Designing a minibinder against the ascorbate-specific PTS system EIIA component of Propionispira

The binder covered a surface of this EIIA component where a helix bearing exposed hydrophobic side chains, with acidic residues at one end, lay beside loops of mixed hydrophobic, polar and charged character. All structures and binding effects described here were computed, and none was measured.

Target sequence: MDEILFDEKNTRLQIEAESWEAAVEIGGELLVEQGCVEDSYINGMLQKVNKHRMDVVIADGIAIPHTRYEDGAFRVGVSLVTLKTPLSFAESEEKVKVVLCFSAMNIQDYWHMVSFALDLIEYDVLDQLAEAKTLEEVRSVMALC

Starting binder sequence: LKRELRRIVREIIDGLKEEIFKAVEENGPPNADDILWDSGNALLVVAKELSKVVDKIDEAAKQ

Predicted starting complex, target first:
Amino acid sequence: MDEILFDEKNTRLQIEAESWEAAVEIGGELLVEQGCVEDSYINGMLQKVNKHRMDVVIADGIAIPHTRYEDGAFRVGVSLVTLKTPLSFAESEEKVKVVLCFSAMNIQDYWHMVSFALDLIEYDVLDQLAEAKTLEEVRSVMALC
Amino acid sequence: LKRELRRIVREIIDGLKEEIFKAVEENGPPNADDILWDSGNALLVVAKELSKVVDKIDEAAKQ
Repeated sequence: MDEILFDEKNTRLQIEAESWEAAVEIGGELLVEQGCVEDSYINGMLQKVNKHRMDVVIADGIAIPHTRYEDGAFRVGVSLVTLKTPLSFAESEEKVKVVLCFSAMNIQDYWHMVSFALDLIEYDVLDQLAEAKTLEEVRSVMALC
Repeated sequence: LKRELRRIVREIIDGLKEEIFKAVEENGPPNADDILWDSGNALLVVAKELSKVVDKIDEAAKQ
């Protein structure tokens, strides 16, 4: 997996979610619709946020919900959900605007996703990604990396 | 300054990743995958904290 691409199938921009759980469910459903995970994986991500939120809320404004493939992952996948109104995840003090759900089938694919998240932090693009209103804008932000 | 410091942070994180993988390979622990998985999460947290320090240094330099 050399490049992560965002399109209408894996991206929802500027949504209003009632709660952080709803935001994770939206991102997880995109993974389900793509055939990357089954519904049980969504519950696994929710449980991980509740138990280990520091592993999920990894930068100011971004959460990366993910869990072990044993919870129901079939393929490597990613989804992007951005929030019009920032949300606190599991009583975290940090407000989240970008919810990046992913699934990985082995350690190598997991570290590819870790590297992707590190790129977002290194290039300081999270605010621009959070404010993007179109897929064109998302792709322009990702080209800065 | 900010860009350079961020590149340095990434180099540190990449170096830690290399050392972690090397240590796991050399010691062959039975829980290698769990260690590597947990290490990835830990390095993301480290990157988050170092990026905050970079932001503070950059703000100070602009005064």

The 63-residue binder met the target with two helices. Helix 1 ran past target Trp111, Leu118, Asp119 and Glu122, while helix 2 reached target Ile107, Tyr110 and the loop residues Ile58, His66, Arg68 and Glu94. Both chains had a lysine at position 48.

1. The substitutions K2Y and L44I lowered predicted affinity relative to the starting design. In helix 1, Tyr2 replaced a salt bridge to target Asp124 with a hydrogen bond. In helix 2, Ile44 still lay against target Ile58 and Val114 but no longer reached Leu118. Either the lost charge or the altered branching could have been responsible.

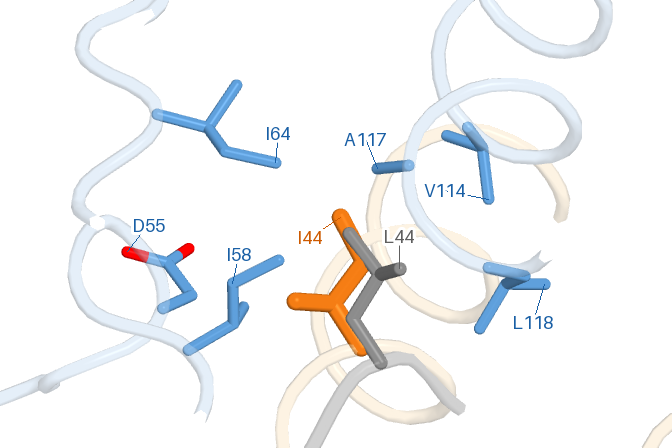
L44I is shown near target Ile58, Val114 and Leu118, with the old side chain gray, the new one orange and target residues blue. In every panel, a dashed line is a polar contact in that particular model; only those that persist from model to model count as bonds in the text.

2. D33A and K48T, both in helix 2, were disfavored by the calculation. Ala33 only grazed target Ile107, on which the aspartate had rested. Thr48 kept contact with target Ile58 but lost Ala59 and the salt bridge to Glu94, suggesting that lysine's length and charge suited these loops.

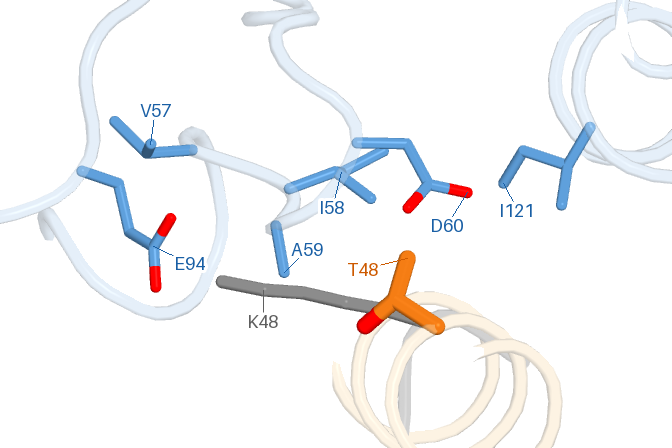
K48T is shown with target Ile58, Ala59 and Glu94.

3. K17H with D33S was predicted to be damaging. His17 in helix 1 lay against target Trp111 as lysine had, but Ser33 lost its hold on target Ile107. Binder Phe21 and Leu36 also gave up interactions with Trp111, although binder Ile13 gained one, so the cost may have been spread over several sites.

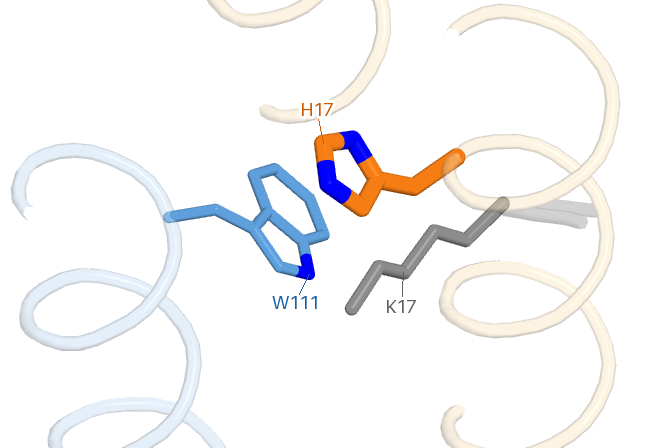
K17H is shown beside target Trp111.

4. With W37Y and N41E in helix 2, predicted affinity rose, and this became the best design so far. Tyr37 preserved tryptophan's contacts with target Arg68, Ile107 and Tyr110. Glu41 retained the hydrogen bonds to target His66 and Tyr110 and left Asp55. A carboxylate may have accepted those bonds more strongly than an amide, but the similar contacts did not reveal which substitution helped.

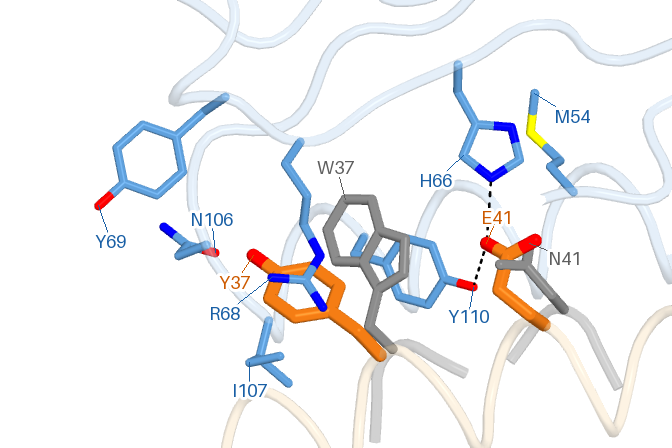
W37Y and N41E are shown with target His66, Arg68, Ile107 and Tyr110.

5. Y37D and L44M were strongly disfavored by the calculation. Tyr37 had rested on target Arg68, Ile107 and Tyr110, and Leu44 on target Ile58 and Val114. The new binder could not be placed reliably, so loss of the aromatic surface was only a possible explanation.

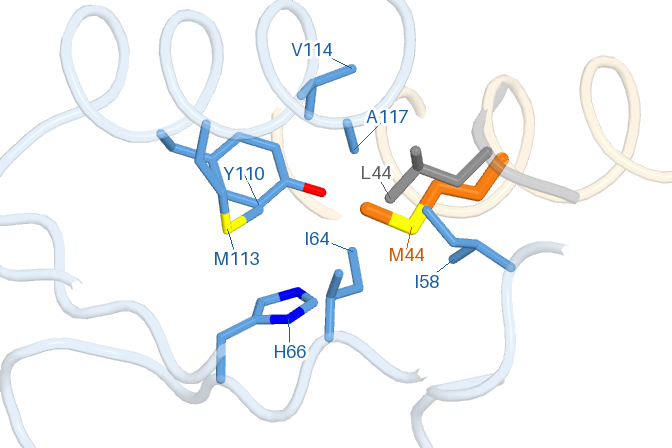
L44M is laid onto the earlier design's pose, near target Ile58, Ile64 and Val114.

6. Predicted affinity fell with R10V and S39T. From helix 1, Arg10 had formed salt bridges with target Asp119 and Glu122 and a hydrogen bond with Ser115. Valine kept only the packing against target Leu118 and Glu122. Position 39 in helix 2 skimmed target Trp111 either way, making the missing arginine the likelier cause.

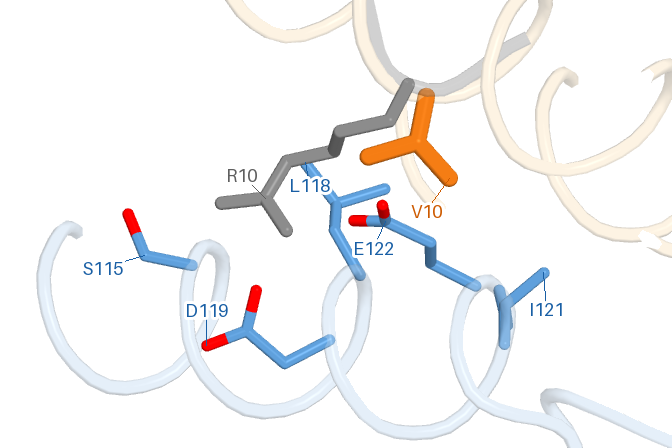
R10V is shown with target Ser115, Leu118, Asp119 and Glu122.

7. K17M and A47N were predicted to be advantageous and were carried forward alongside Tyr37 and Glu41. Met17 stayed against target Trp111, offering the ring a flexible, uncharged partner. In helix 2, where alanine had scarcely reached the target, Asn47 contacted target Leu118 and hydrogen-bonded to the backbone of Ile58. Either change could have supplied the gain.

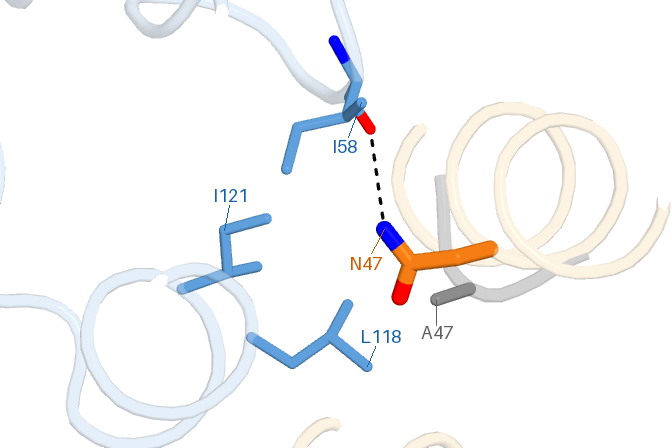
A47N is shown with target Ile58, Leu118 and Ile121.

8. The calculation disfavored Y37M with D38E. Met37 lay against target Asn106, Ile107 and Tyr110 but lacked tyrosine's contact with Arg68 and its hydrogen bond to target Lys48. Neighboring Glu38 lost the salt bridge to target Arg68, as did binder Asp34. Weaker engagement of that arginine probably contributed.

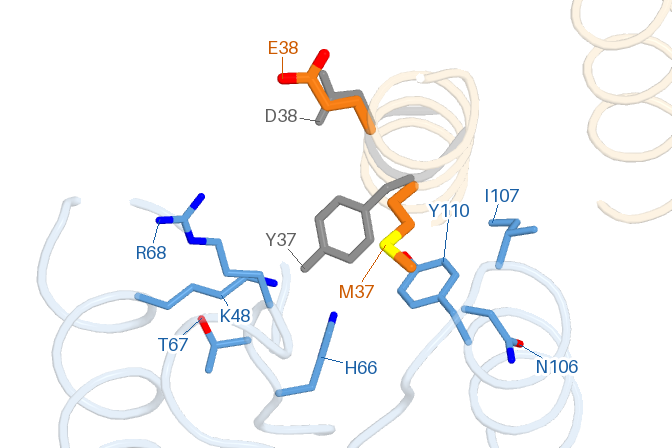
Y37M and D38E are shown with target Lys48, Arg68, Ile107 and Tyr110.

9. Y37M paired with N47Y lowered predicted affinity. Met37 touched target Arg68 this time, and Tyr47 remained on target Leu118, but the hydrogen bonds to target Lys48 and the Ile58 backbone disappeared. Binder Glu41 also lost target His66 while gaining a salt bridge to Arg68. The new contacts apparently did not compensate for the old ones.

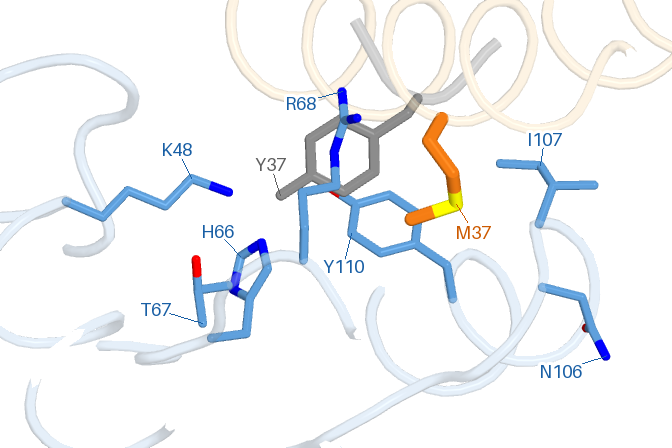
Y37M is shown among target Lys48, Arg68, Asn106 and Tyr110.

10. M17V and L43K were predicted to be severely damaging. Met17 had leaned on target Trp111, with Leu43 of helix 2 at the edge of contact. A shorter side chain and a new charge may have suited that ring poorly, but no dependable model of the complex emerged to show it.

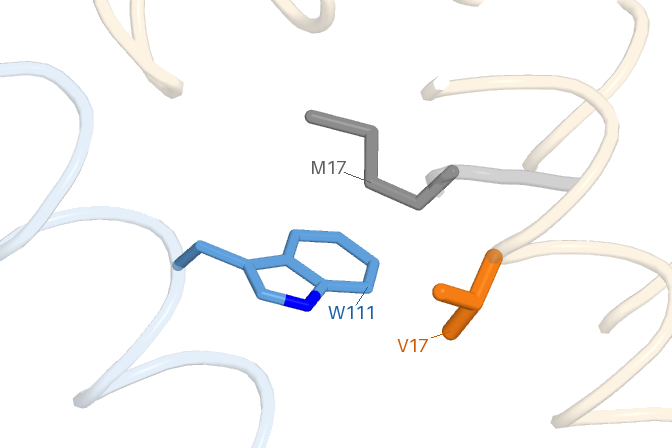
M17V is laid onto the earlier design's pose, beside target Trp111.

11. With E41D and N47A, predicted affinity fell sharply. Asp41 kept glutamate's salt bridge to target Lys48 and hydrogen bonds to His66 and Tyr110. However, it lost the packing and backbone hydrogen bond with Tyr110 and sat near the like charge of target Asp55. Ala47 gave up the bond to the target Ile58 backbone, so the shorter acid could not be blamed alone.

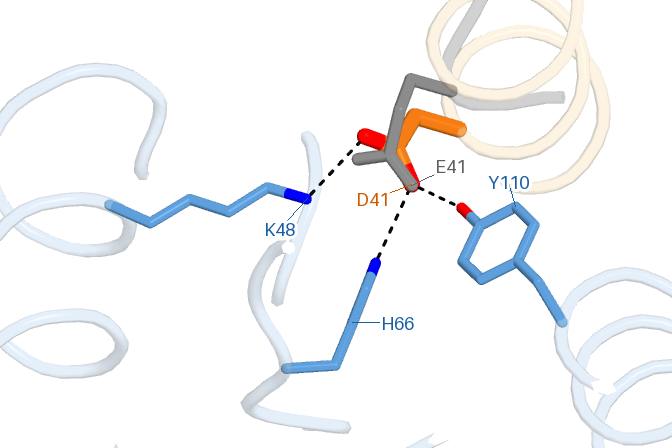
E41D is shown with target Lys48, His66 and Tyr110.

12. R6D and R7Q in helix 1 were predicted to be tolerated, with little net change, and were not retained. Arg6 had lain against target Ile121 and Glu122, whereas Asp6 only brushed Glu122, as did either residue at position 7. Neither arginine appeared essential, despite the acidic surface nearby.

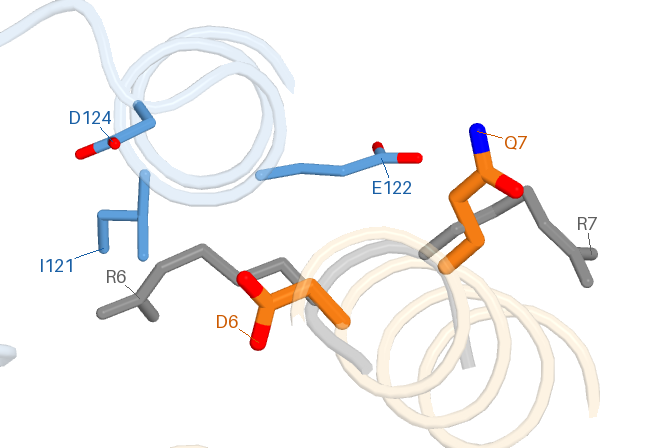
R6D and R7Q are shown with target Ile121, Glu122 and Asp124.

13. I13V with E41H was disfavored by the calculation. Val13 in helix 1 maintained the contact with target Trp111. His41 hydrogen-bonded to target Asp55 in place of glutamate's partners, target Lys48, His66 and Tyr110. That exchange seemed the likelier source of the loss.

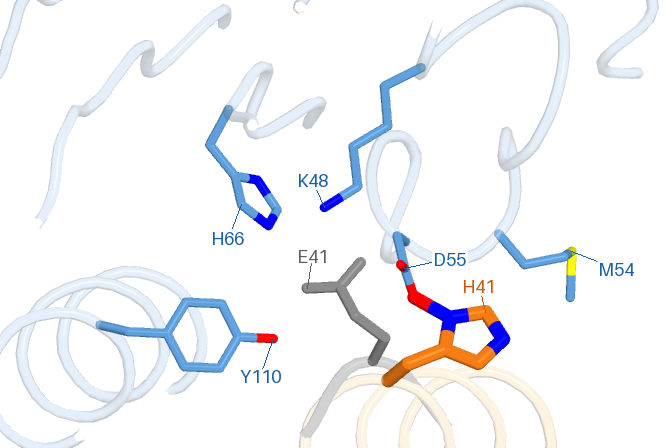
E41H is shown with target Lys48, Asp55, His66 and Tyr110.

14. R6T and F21P caused a large fall in predicted affinity. Arg6 had contacted target Ile121 and Glu122, and Phe21 target Ile107, but the new binding arrangement was too uncertain to interpret. Proline lacks the backbone hydrogen used in helical bonding and may have disrupted helix 1.

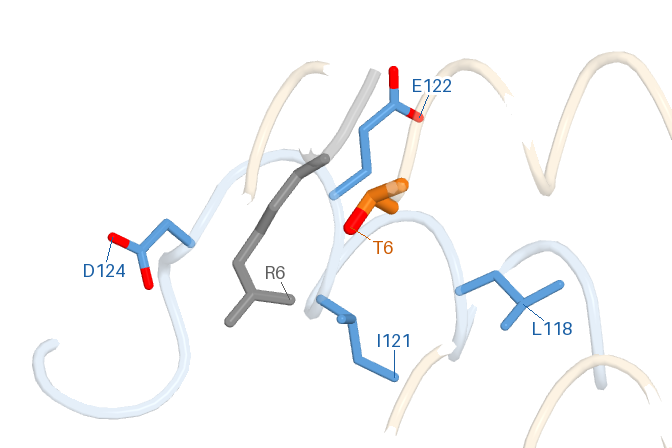
R6T is laid onto the earlier design's pose, near target Ile121 and Glu122.

15. D34L and E41Q were predicted to be highly damaging. Leu34 in helix 2 could not form aspartate's salt bridge to target Arg68, and binder Asp38 lost its bridge too. Gln41 hydrogen-bonded to target Lys48, His66 and Tyr110 but had no charge to pair with the lysine. Together, the changes suggested that this basic patch favored acidic partners.

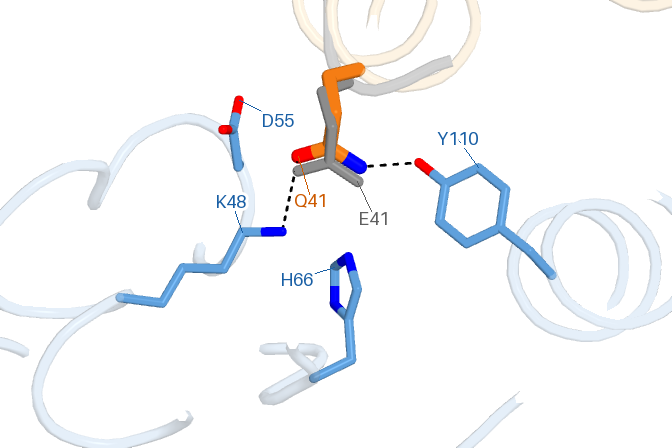
E41Q is shown with target Lys48, Asp55, His66 and Tyr110.

16. K2A and F21L left predicted affinity essentially unchanged and were not kept. Lys2 had by now been only marginally near target Asp124, while Phe21 had touched target Ile107. Neither replacement made a lasting contact. The phenyl ring thus seemed dispensable, consistent with a backbone effect of proline in design 14.

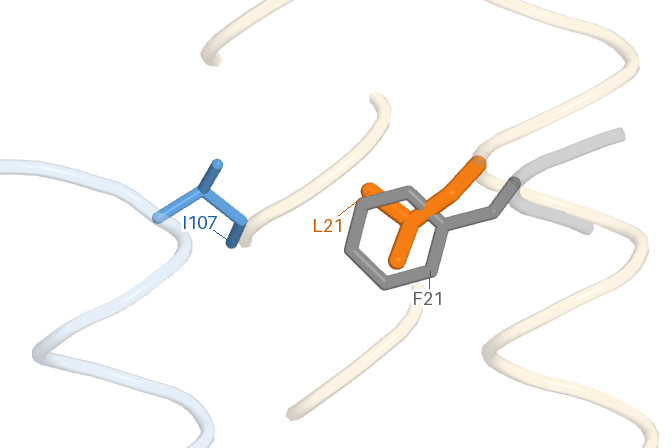
F21L is shown beside target Ile107.

17. The calculation strongly disfavored R3Y with E41L. In helix 1, position 3 shifted from target Tyr123 to Asp124. Leu41 rested on target Asp55 and made none of glutamate's bonds to target Lys48, His66 and Tyr110. A hydrocarbon side chain probably left these polar groups poorly satisfied.

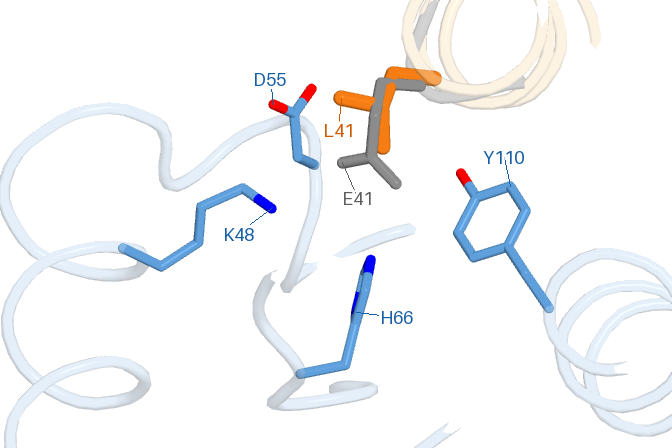
E41L is shown with target Lys48, Asp55, His66 and Tyr110.

18. Predicted affinity fell steeply with Y37E and G40D. Tyr37 had engaged target Lys48, Arg68 and Tyr110, while Gly40 in helix 2 lay just within reach of target Tyr110 and Trp111. No trustworthy placement resulted. Removing the ring or crowding a charge against those aromatic residues might have been responsible.

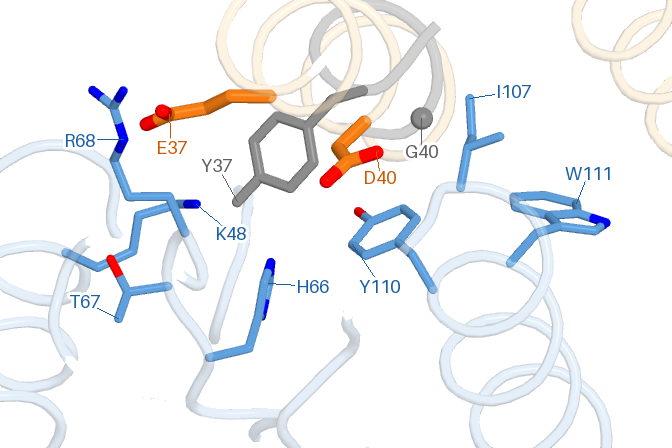
Y37E and G40D are laid onto the earlier design's pose, near target Arg68, Tyr110 and Trp111.

19. S51N and K56A in helix 2 were favored by the calculation and were kept. Ser51 had grazed target Ala59 and Ile121, and Asn51 grazed only the latter. Position 56 had no persistent target contact before or after. The contacts did not explain the gain.

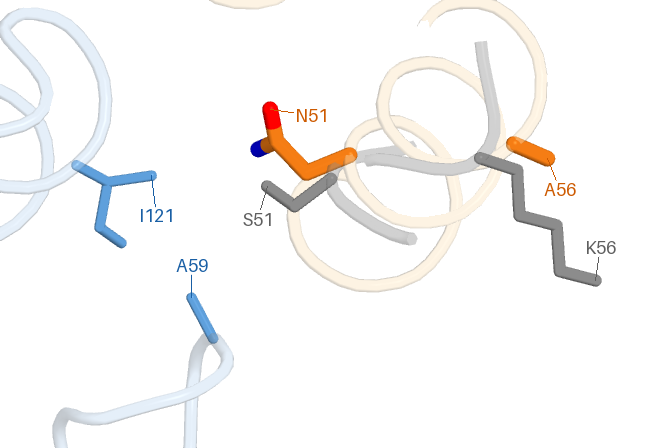
S51N and K56A are shown with target Ala59 and Ile121.

Design 19 was the best overall, combining K17M, W37Y, N41E, A47N, S51N and K56A. The calculation favored it by a wide margin over the start, and its interface was modelled with confidence.

Final binder sequence: LKRELRRIVREIIDGLMEEIFKAVEENGPPNADDILYDSGEALLVVNKELNKVVDAIDEAAKQ

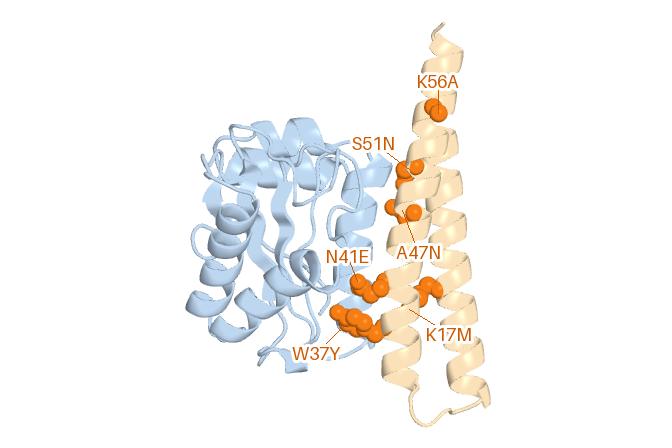
The whole final complex is shown with the target pale blue, the binder pale orange and the side chains that differ from the start as orange spheres.

Because substitutions came in pairs, preferences at single positions remained inferences. On binder helix 2, the predictions favored glutamate at 41, with the length and charge to join target Lys48, His66 and Tyr110. They also favored tyrosine at 37 against target Arg68 and Tyr110, with aspartates at 34 and 38 pairing with that arginine. Farther along, they favored leucine at 44 on target Ile58 and Val114, lysine at 48 reaching target Glu94, and asparagine at 47 on target Leu118, although its hydrogen bond to Ile58 was absent from the final model. On helix 1, they favored arginine at 10 for target Asp119 and Glu122, and hydrophobic Ile13 and Met17, which joined binder Leu43 around target Trp111.

The predictions argued against shortening or neutralizing binder Glu41, removing the ring at 37, or stripping the charge from 10 or 48. More tentatively, they argued against charges at 40 and 43 and proline within helix 1.